Biochemist: This site on an ATPase mixes greasy and aromatic side chains with positively charged arginines. How does a small helical binder cover the nonpolar surface while accommodating those charges?

The target sequence is: MTERTTVSVDQFLAHPPAKVWRALTDSDLLARWLMPNDFRPVPGHRFTFRTTPRPGQGFDGVVHCEVLELDEPRRLRWAWRGGRLDTVVSWSLVPEGRGTRLFLEHAGFDPDDPVQRRTFTLLDGGWRSHVWSRLEQALAALA

The starting minibinder is: SEELEKAAEFVREQFKVIKKSPISFGAYLILVALIELYVEAKAVGNEKIAEQVKEEIKEVIKENQ

Backbone model:
């Protein structure tokens, strides 16, 4: 009956919250583990994540974002608009021992749109399989 | 049908390849969009577009290795 319309993923990171926050909010670090961008940690700042565009596809390689919430070092939310999506990505950091449990939610997929249902399944997989290892590598490189 | 089953198999196979590939998340998003185009082309019977999109998927994977 109820279909999932929110990606929810969490991961323990053996790094203190301030360090994880830096990886989420420094544009150069974000580019290393997520995508090239012009992010700034300012509420209301509009920015993009960019990849190489491909002619003739529905996604132009640009995700249009806006900082919706920034509560250092606990919570960061972005509008995430691209293709048929008009969604929100939310990051929450909770101290856990000497490290951090990082929560990701990606919400606002339209369950009545078959394309968005398929996109949801693929992004749920992509957040799980292609983000956390690169984030850990970026954190480790910061020493 | 057999054609839809073949399309689903292709999508599953590409997902397996993509999952193993050391591609960026940005490349992953492009591949998601191409898979959507492939599924749509197959659904409406446009085999020319479907074949073009299959080749593009291969190119994106190759470019990001």
């Amino acid at each position: 009956m109820t279909e999932r319309t929110t990606v929810s993923v969490d991961q323990f990171l053996a790094h203190p919250p301030a360090k994880v926050w830096r990886a989420l909010t420094d544009s150069d670090l974000l580019a290393r583990w997520l995508m090239p961008n012009d992010f700034r940690p300012v509420p209301g700042h509009r920015f993009t994540f960019r990849t190489t565009p491909r002619p003739g596809q529905g996604f132009d390689g640009v995700v249009h974002c806006e900082v919706l919430e920034l509560d250092e070092p606990r919570r960061l939310r972005w509008a995430w608009r691209g293709g048929r999506l008009d969604t929100v990505v939310s990051w929450s950091l909770v101290p856990e021992g000497r490290g951090t449990r990082l929560f990701l939610e990606h919400a606002g997929f339209d369950p009545d749109d078959p394309v968005q249902r398929r996109t949801f399944t693929l992004l749920d997989g992509g957040w799980r399989s292609h983000v956390w290892s690169r984030l850990e590598q970026a954190l480790a490189a910061l020493a | 049908s057999e054609e839809l089953e073949k399309a689903a198999e292709f999508v599953r196979e590409q997902f397996k390849v993509i999952k193993k590939s050391p591609i960026s998340f940005g490349a992953y998003l492009i591949l998601v969009a191409l898979i959507e185009l492939y599924v749509e082309a197959k659904a409406v019977g446009n085999e020319k577009i479907a074949e073009q999109v299959k080749e593009e998927i291969k190119e994106v994977i190759k470019e990001n290795q």

Structural biologist: We can compare designs, though the structures and binding outcomes are all computed, and none has been measured. Each replacement is made in the binder and judged against the working design, meaning the best one so far.

Biochemist: Do Phe25Leu and Tyr28Lys together, in helix 2, hurt binding?

Structural biologist: Yes, they are predicted to hurt it. Phe25 lies against target Leu34, Met35, Gly126, Trp127 and Val131, while Tyr28 hydrogen-bonds to the target backbone at Leu122 and Gly126. Without the two rings, the binder cannot be placed reliably. Lost aromatic packing is a plausible cause, but neither replacement can be singled out.

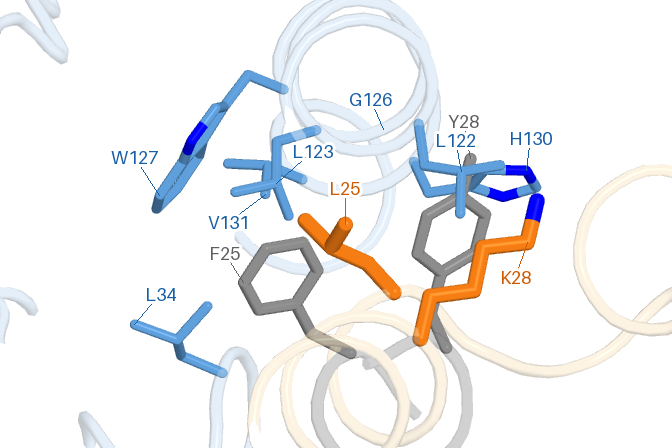
Phe25Leu and Tyr28Lys near target Leu34, Leu122, Gly126 and Trp127, with old side chains gray, new ones orange and target residues blue. Dashes in these pictures mark polar contacts in a single prediction; the text counts only contacts that most of the models share.

Biochemist: Is Ser21Asn, in the loop before helix 2, a gain-of-affinity replacement?

Structural biologist: Yes, predicted affinity improves, and Asn21 enters the working design. The serine only grazes target His130, and the asparagine has no lasting contact. Binder Glu36 gains packing against target Val115, but the contacts don't clearly explain the benefit.

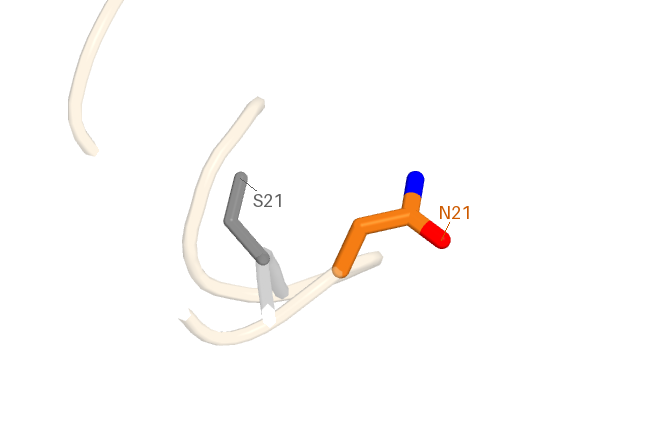
Ser21Asn, with no target residue close enough to draw.

Biochemist: Does Leu37Thr, in helix 2, impair binding?

Structural biologist: Yes, modelled binding is impaired. Leucine rests against target Gln57, a contact the shorter, more polar threonine loses. The binder shifts, gaining contacts around target His130, Ser133 and Arg134, while its Phe15 leaves target Leu122 and its Tyr28 loses both hydrogen bonds. Leu37 may help hold the orientation, and it stays.

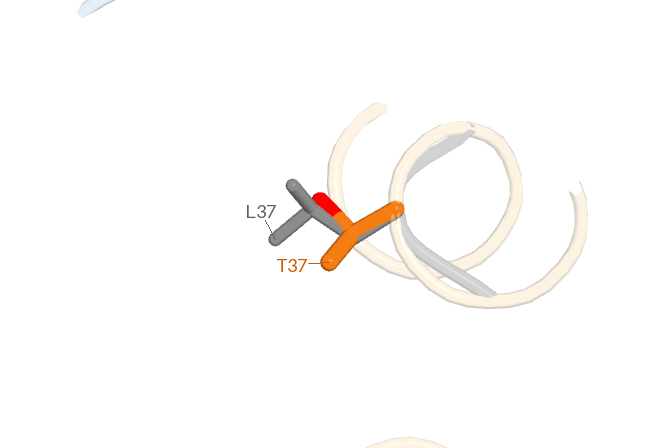
Leu37Thr, with the old binder laid onto the new pose and no target residue near enough to show.

Biochemist: Does Glu36Arg, in the same helix, hurt binding?

Structural biologist: Yes, predicted binding suffers badly. Glutamate forms a salt bridge with target Arg118 and hydrogen-bonds to both the backbone and side chain of target Thr119. Arginine keeps no stable contact, presumably because a positive hydrogen-bond donor is a poor substitute for a negative acceptor here.

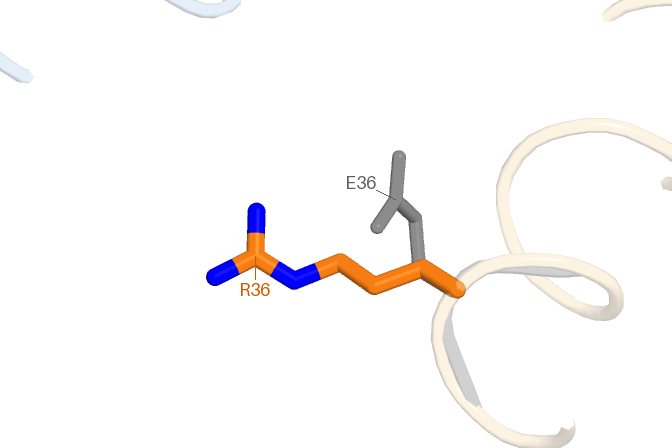
Glu36Arg, with the old binder superimposed on the new pose and no target residue within drawing range.

Biochemist: Do Val11Ile in helix 1 and Lys62Glu in helix 3 together raise affinity?

Structural biologist: Yes, computed affinity improves, and both are carried forward. Neither position steadily touches the target before or after. Elsewhere, binder Ile30 gains packing against target Thr52 and Pro53, and binder Glu59 forms a salt bridge with target Arg54. The effect looks indirect and could come from either replacement or both.

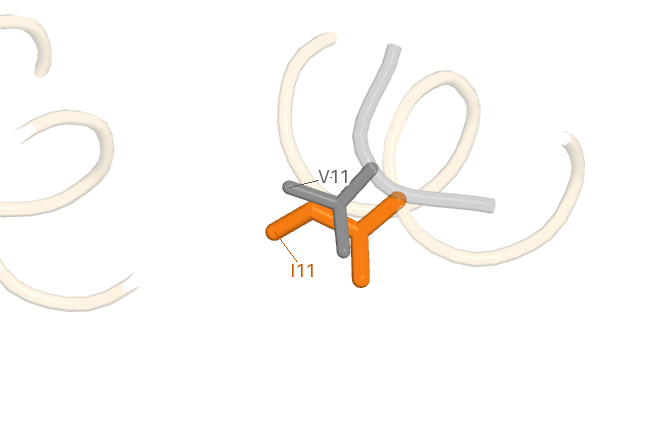
Val11Ile, with no target residue close enough to appear.

Biochemist: Do Ile23Lys in the loop and Ala27Gly in helix 2 impair binding?

Structural biologist: Yes, the pair is predicted to impair it severely. Ile23 only brushes target His130 and Arg134, and Ala27 hardly reaches target Thr51, yet the variant has no dependable binding arrangement. Glycine might loosen the helix, or lysine might be unwelcome near the target's arginine, but these possibilities aren't separated.

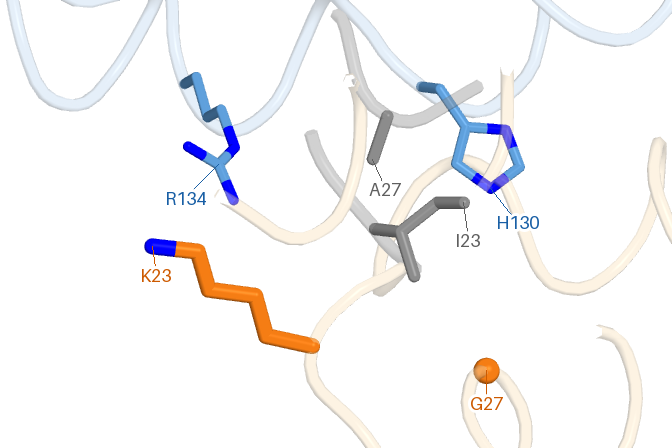
Ile23Lys and Ala27Gly laid onto the earlier design's pose, beside target His130 and Arg134.

Biochemist: Does Glu56Asp, in helix 3, hurt binding?

Structural biologist: No, predicted binding is essentially unchanged. Both acids form a salt bridge with target Arg54, suggesting that this contact tolerates a shorter side chain. With no clear gain, the working design keeps Glu56.

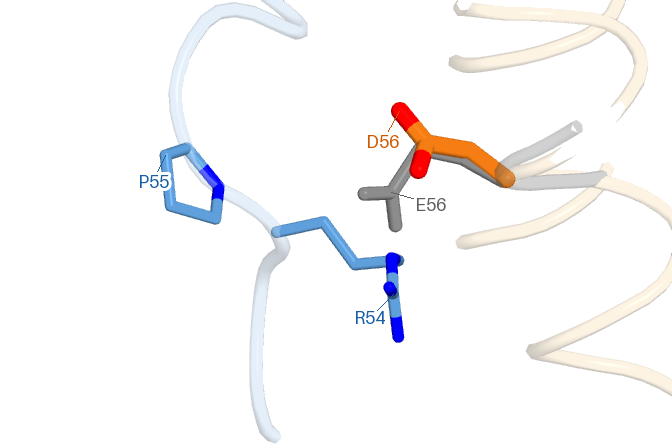
Glu56Asp beside target Arg54 and Pro55.

Biochemist: Is Ile23Leu in the loop, paired with Leu34Arg in helix 2, a gain in affinity?

Structural biologist: No, it reduces modelled affinity. Binder position 23 remains marginal to the interface, while position 34 loses its faint contact with target Arg54 and Gln57. The binder moves: its Pro22 meets target Ser133 and Arg134, but its Phe15, Ile18 and Phe25 lose packing against target Leu122, His130 and Val131, respectively. Either replacement could be responsible, and neither is kept.

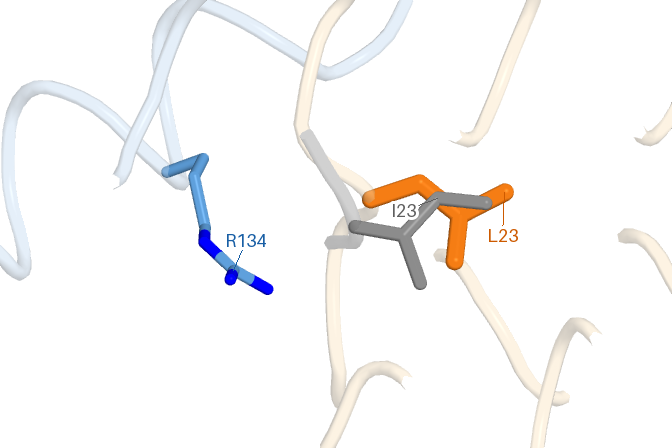
Ile23Leu near target Arg134, with the old binder laid onto the new pose.

Biochemist: Does Glu63Lys, in helix 3, impair binding?

Structural biologist: Yes, binding is expected to weaken. A salt bridge with target Arg54 gives way to two neighbouring positive charges. Binder Glu56 also loses its bridge to that arginine, and binder Ile30 parts from target Thr52. Repulsion probably unsettles this patch.

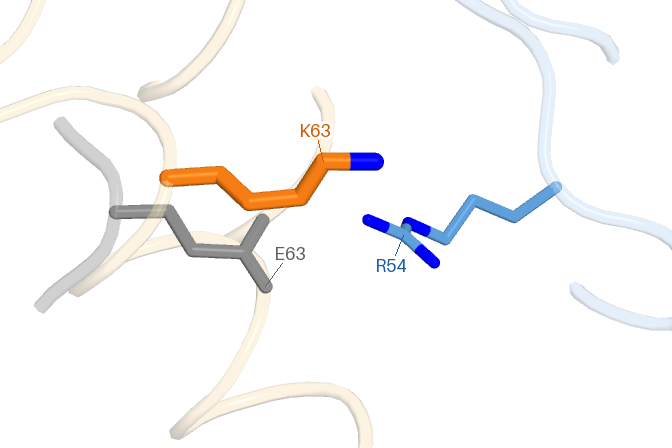
Glu63Lys beside target Arg54.

Biochemist: Does Val32Phe, in helix 2, hurt binding?

Structural biologist: Yes, the predicted loss is large. Valine sits against target Leu122, whereas phenylalanine leaves the binder without a convincing placement. Both are hydrophobic, so the likely difficulty is fitting a bulky ring into that space.

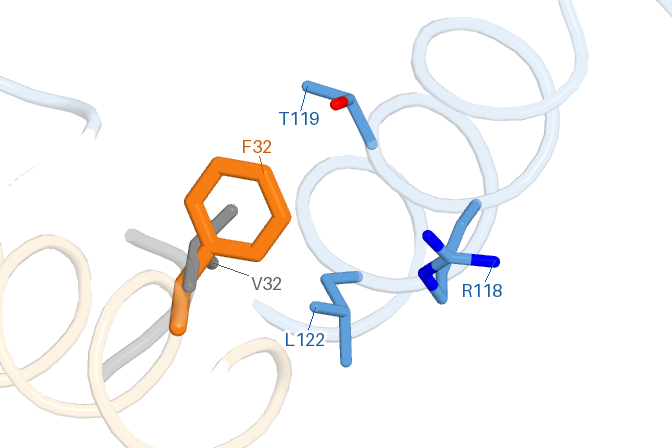
Val32Phe with target Arg118, Thr119 and Leu122.

Biochemist: Is the loop replacement Ile23Gln, on its own, a gain in affinity?

Structural biologist: No, it sharply reduces computed affinity. Isoleucine only skims the target, while glutamine makes a hydrogen bond from its backbone to target His130, and binder Phe25 gains contact with target Leu123. However, binder Gly26 and Tyr28 lose hydrogen bonds to target Thr51 and Gly126, and binder Leu29 leaves target Trp80. Isoleucine may support a loop shape that seats helix 2.

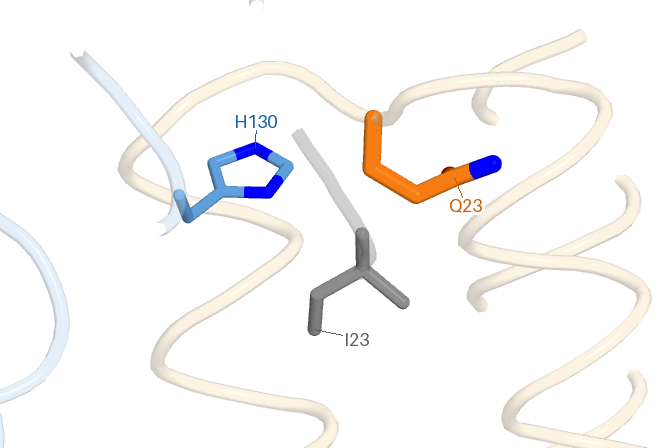
Ile23Gln beside target His130.

Biochemist: Does Ser24Trp, next along the loop, impair binding?

Structural biologist: No, modelled binding is left about intact. Serine grazes target Arg134, and tryptophan, despite its size, only brushes target Leu34, Met35, Thr51 and His130. Binder Tyr28 loses a hydrogen bond and binder Ile30 some packing. There seems to be room here but little to gain, so Ser24 stays.

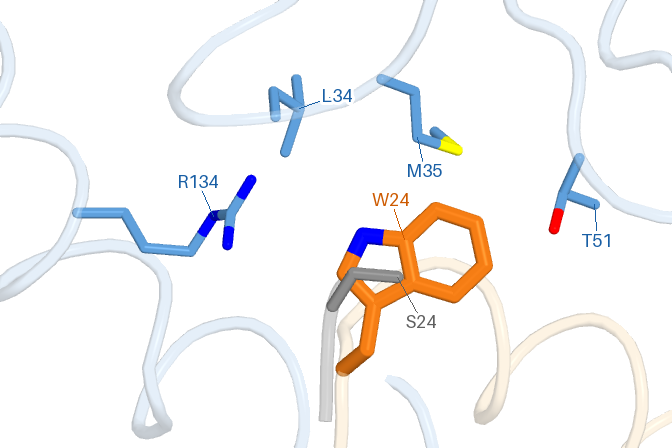
Ser24Trp with target Leu34, Met35, Thr51 and Arg134.

Biochemist: Does Phe25Leu alone hurt binding?

Structural biologist: Yes, predicted binding falls steeply. In the working design, this helix 2 ring nestles among target Leu34, Met35, Trp80, Gly126, Trp127 and Val131. With leucine, no trustworthy complex emerges. This isolates the importance of Phe25 and suggests that a smaller, branched hydrophobe cannot fill the pocket as the ring does.

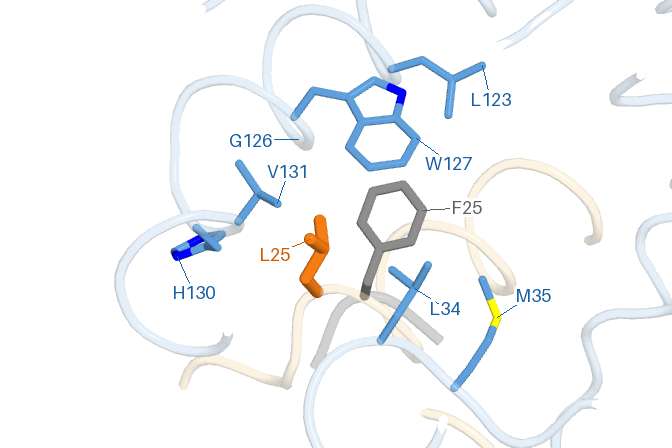
Phe25Leu among target Leu34, Met35, Gly126, Trp127 and Val131.

Biochemist: Is Pro22Asn, in the loop, a gain-of-affinity replacement?

Structural biologist: No, it greatly reduces predicted affinity. Proline leans on target His130, while asparagine finds no consistent partner. Although the backbone of binder Ile23 gains a hydrogen bond to that histidine, binder Ile18 loses contact with it. Binder Tyr28 also loses its bond to target Gly126, and binder Glu36 its salt bridge to target Arg118. Proline's rigidity may help organize contacts well beyond the loop.

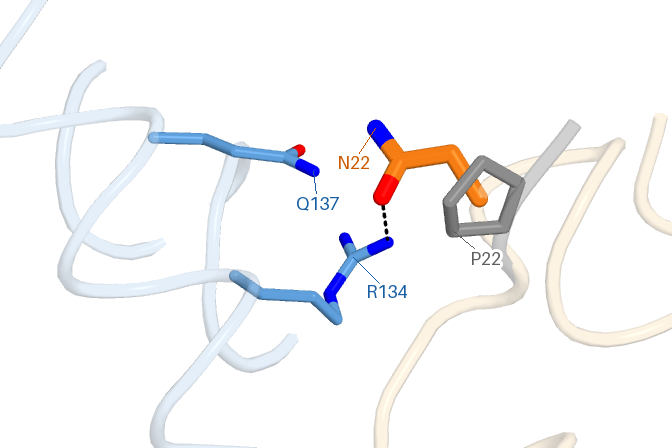
Pro22Asn near target Arg134 and Gln137, with the old binder laid onto the new pose.

Biochemist: Do Glu36Tyr in helix 2 and Glu56Gln in helix 3 impair binding?

Structural biologist: Yes, computed binding is far weaker. Tyr36 retains packing against target Val115 but loses the salt bridge to target Arg118 and the hydrogen bonds to target Thr119. Gln56 replaces the bridge to target Arg54 with a glancing contact. Removing charge at both arginines plausibly explains the loss, though each replacement's share is unknown.

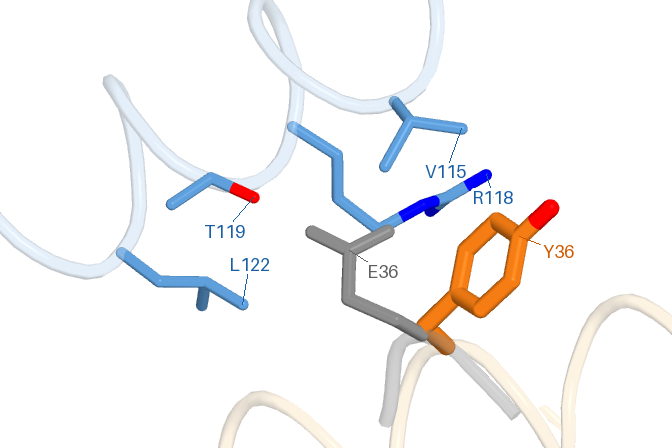
Glu36Tyr with target Val115, Arg118, Thr119 and Leu122.

Biochemist: Do Pro22Thr in the loop and Tyr28His in helix 2 hurt binding?

Structural biologist: Yes, they are predicted to hurt it greatly. Both original residues touch target His130, and the tyrosine also packs against and hydrogen-bonds to target Leu122 and Gly126. The variant's placement is too uncertain to assign contacts. A looser loop, a shorter ring or both could be the cause.

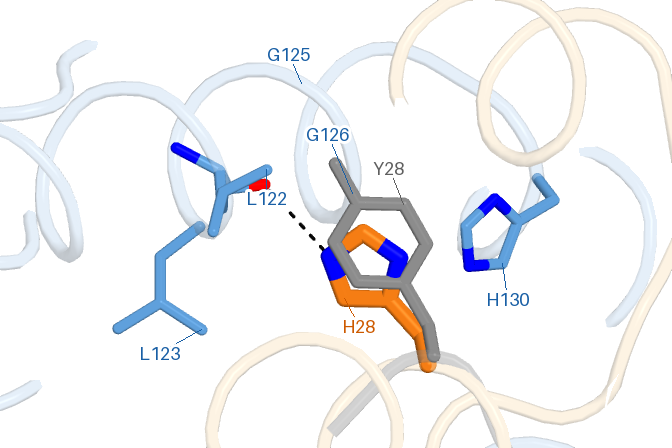
Tyr28His with target Leu122, Leu123, Gly125, Gly126 and His130.

Biochemist: Is Val32Ala, in helix 2, a gain-of-affinity replacement?

Structural biologist: Yes, predicted affinity improves, and Ala32 joins the working design. Where valine presses against target Leu122, alanine only skims that residue and target Thr119. Binder Phe15 now reaches target Thr121, and binder Pro22 gains packing against target Ser129 and a backbone hydrogen bond to target His130. Meanwhile, binder Ile18 loses that histidine and binder Tyr28 loses both hydrogen bonds. Given the phenylalanine result, a small side chain here may let the surrounding surfaces settle together.

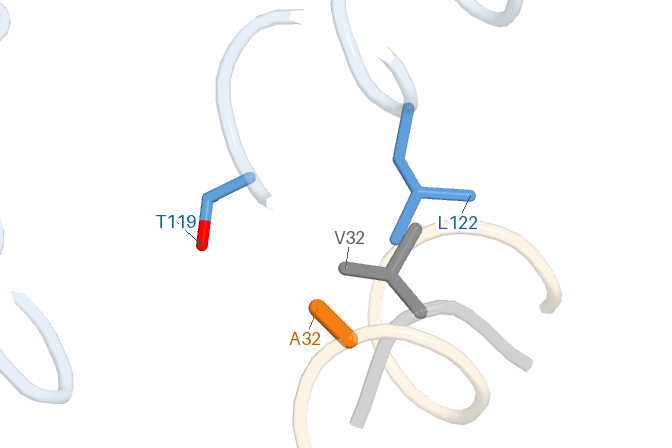
Val32Ala beside target Thr119 and Leu122.

Biochemist: Which design is best overall?

Structural biologist: The one carrying Val11Ile, Ser21Asn, Val32Ala and Lys62Glu. It is predicted to bind far better than the starting design, and its interface is modelled with confidence.

Its sequence is: SEELEKAAEFIREQFKVIKKNPISFGAYLILAALIELYVEAKAVGNEKIAEQVKEEIKEVIEENQ

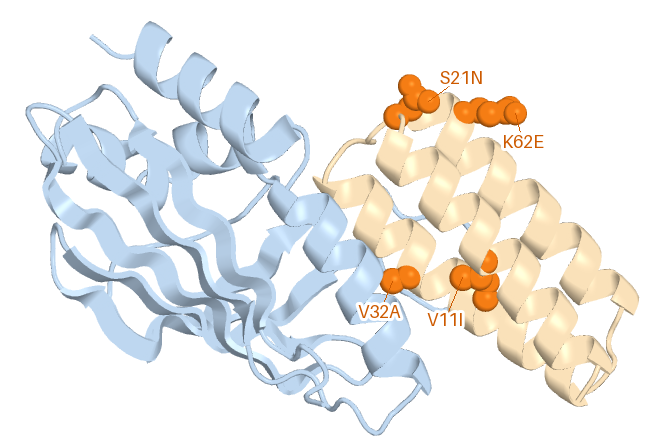
The whole final complex, with the target pale blue, the binder pale orange and side chains that differ from the start as orange spheres.

Biochemist: So what does this target want from a binder?

Structural biologist: The predictions favor a hydrophobic face on helix 2, with aromatic Phe25 in the pocket around target Met35, Trp80 and Trp127, and binder Leu29 and Tyr28 packing alongside. Tyr28 is never replaced alone, and the best design does without its hydrogen bonds, so its exact requirements are less certain. That helix also does better with leucine than threonine at 37, and with a small alanine at 32. In the binder's loop, Pro22 and Ile23 are favored, possibly for the shape they impose.

Around this core, the predictions favor acids facing the arginines: binder Glu36 for target Arg118, and an acidic patch at binder positions 56, 59 and 63 near target Arg54, with either acid serving at 56. They argue against positive charge at binder positions 36 or 63, a bulky ring at 32, polar replacements at 22 or 23, and trading the ring at 25 for leucine.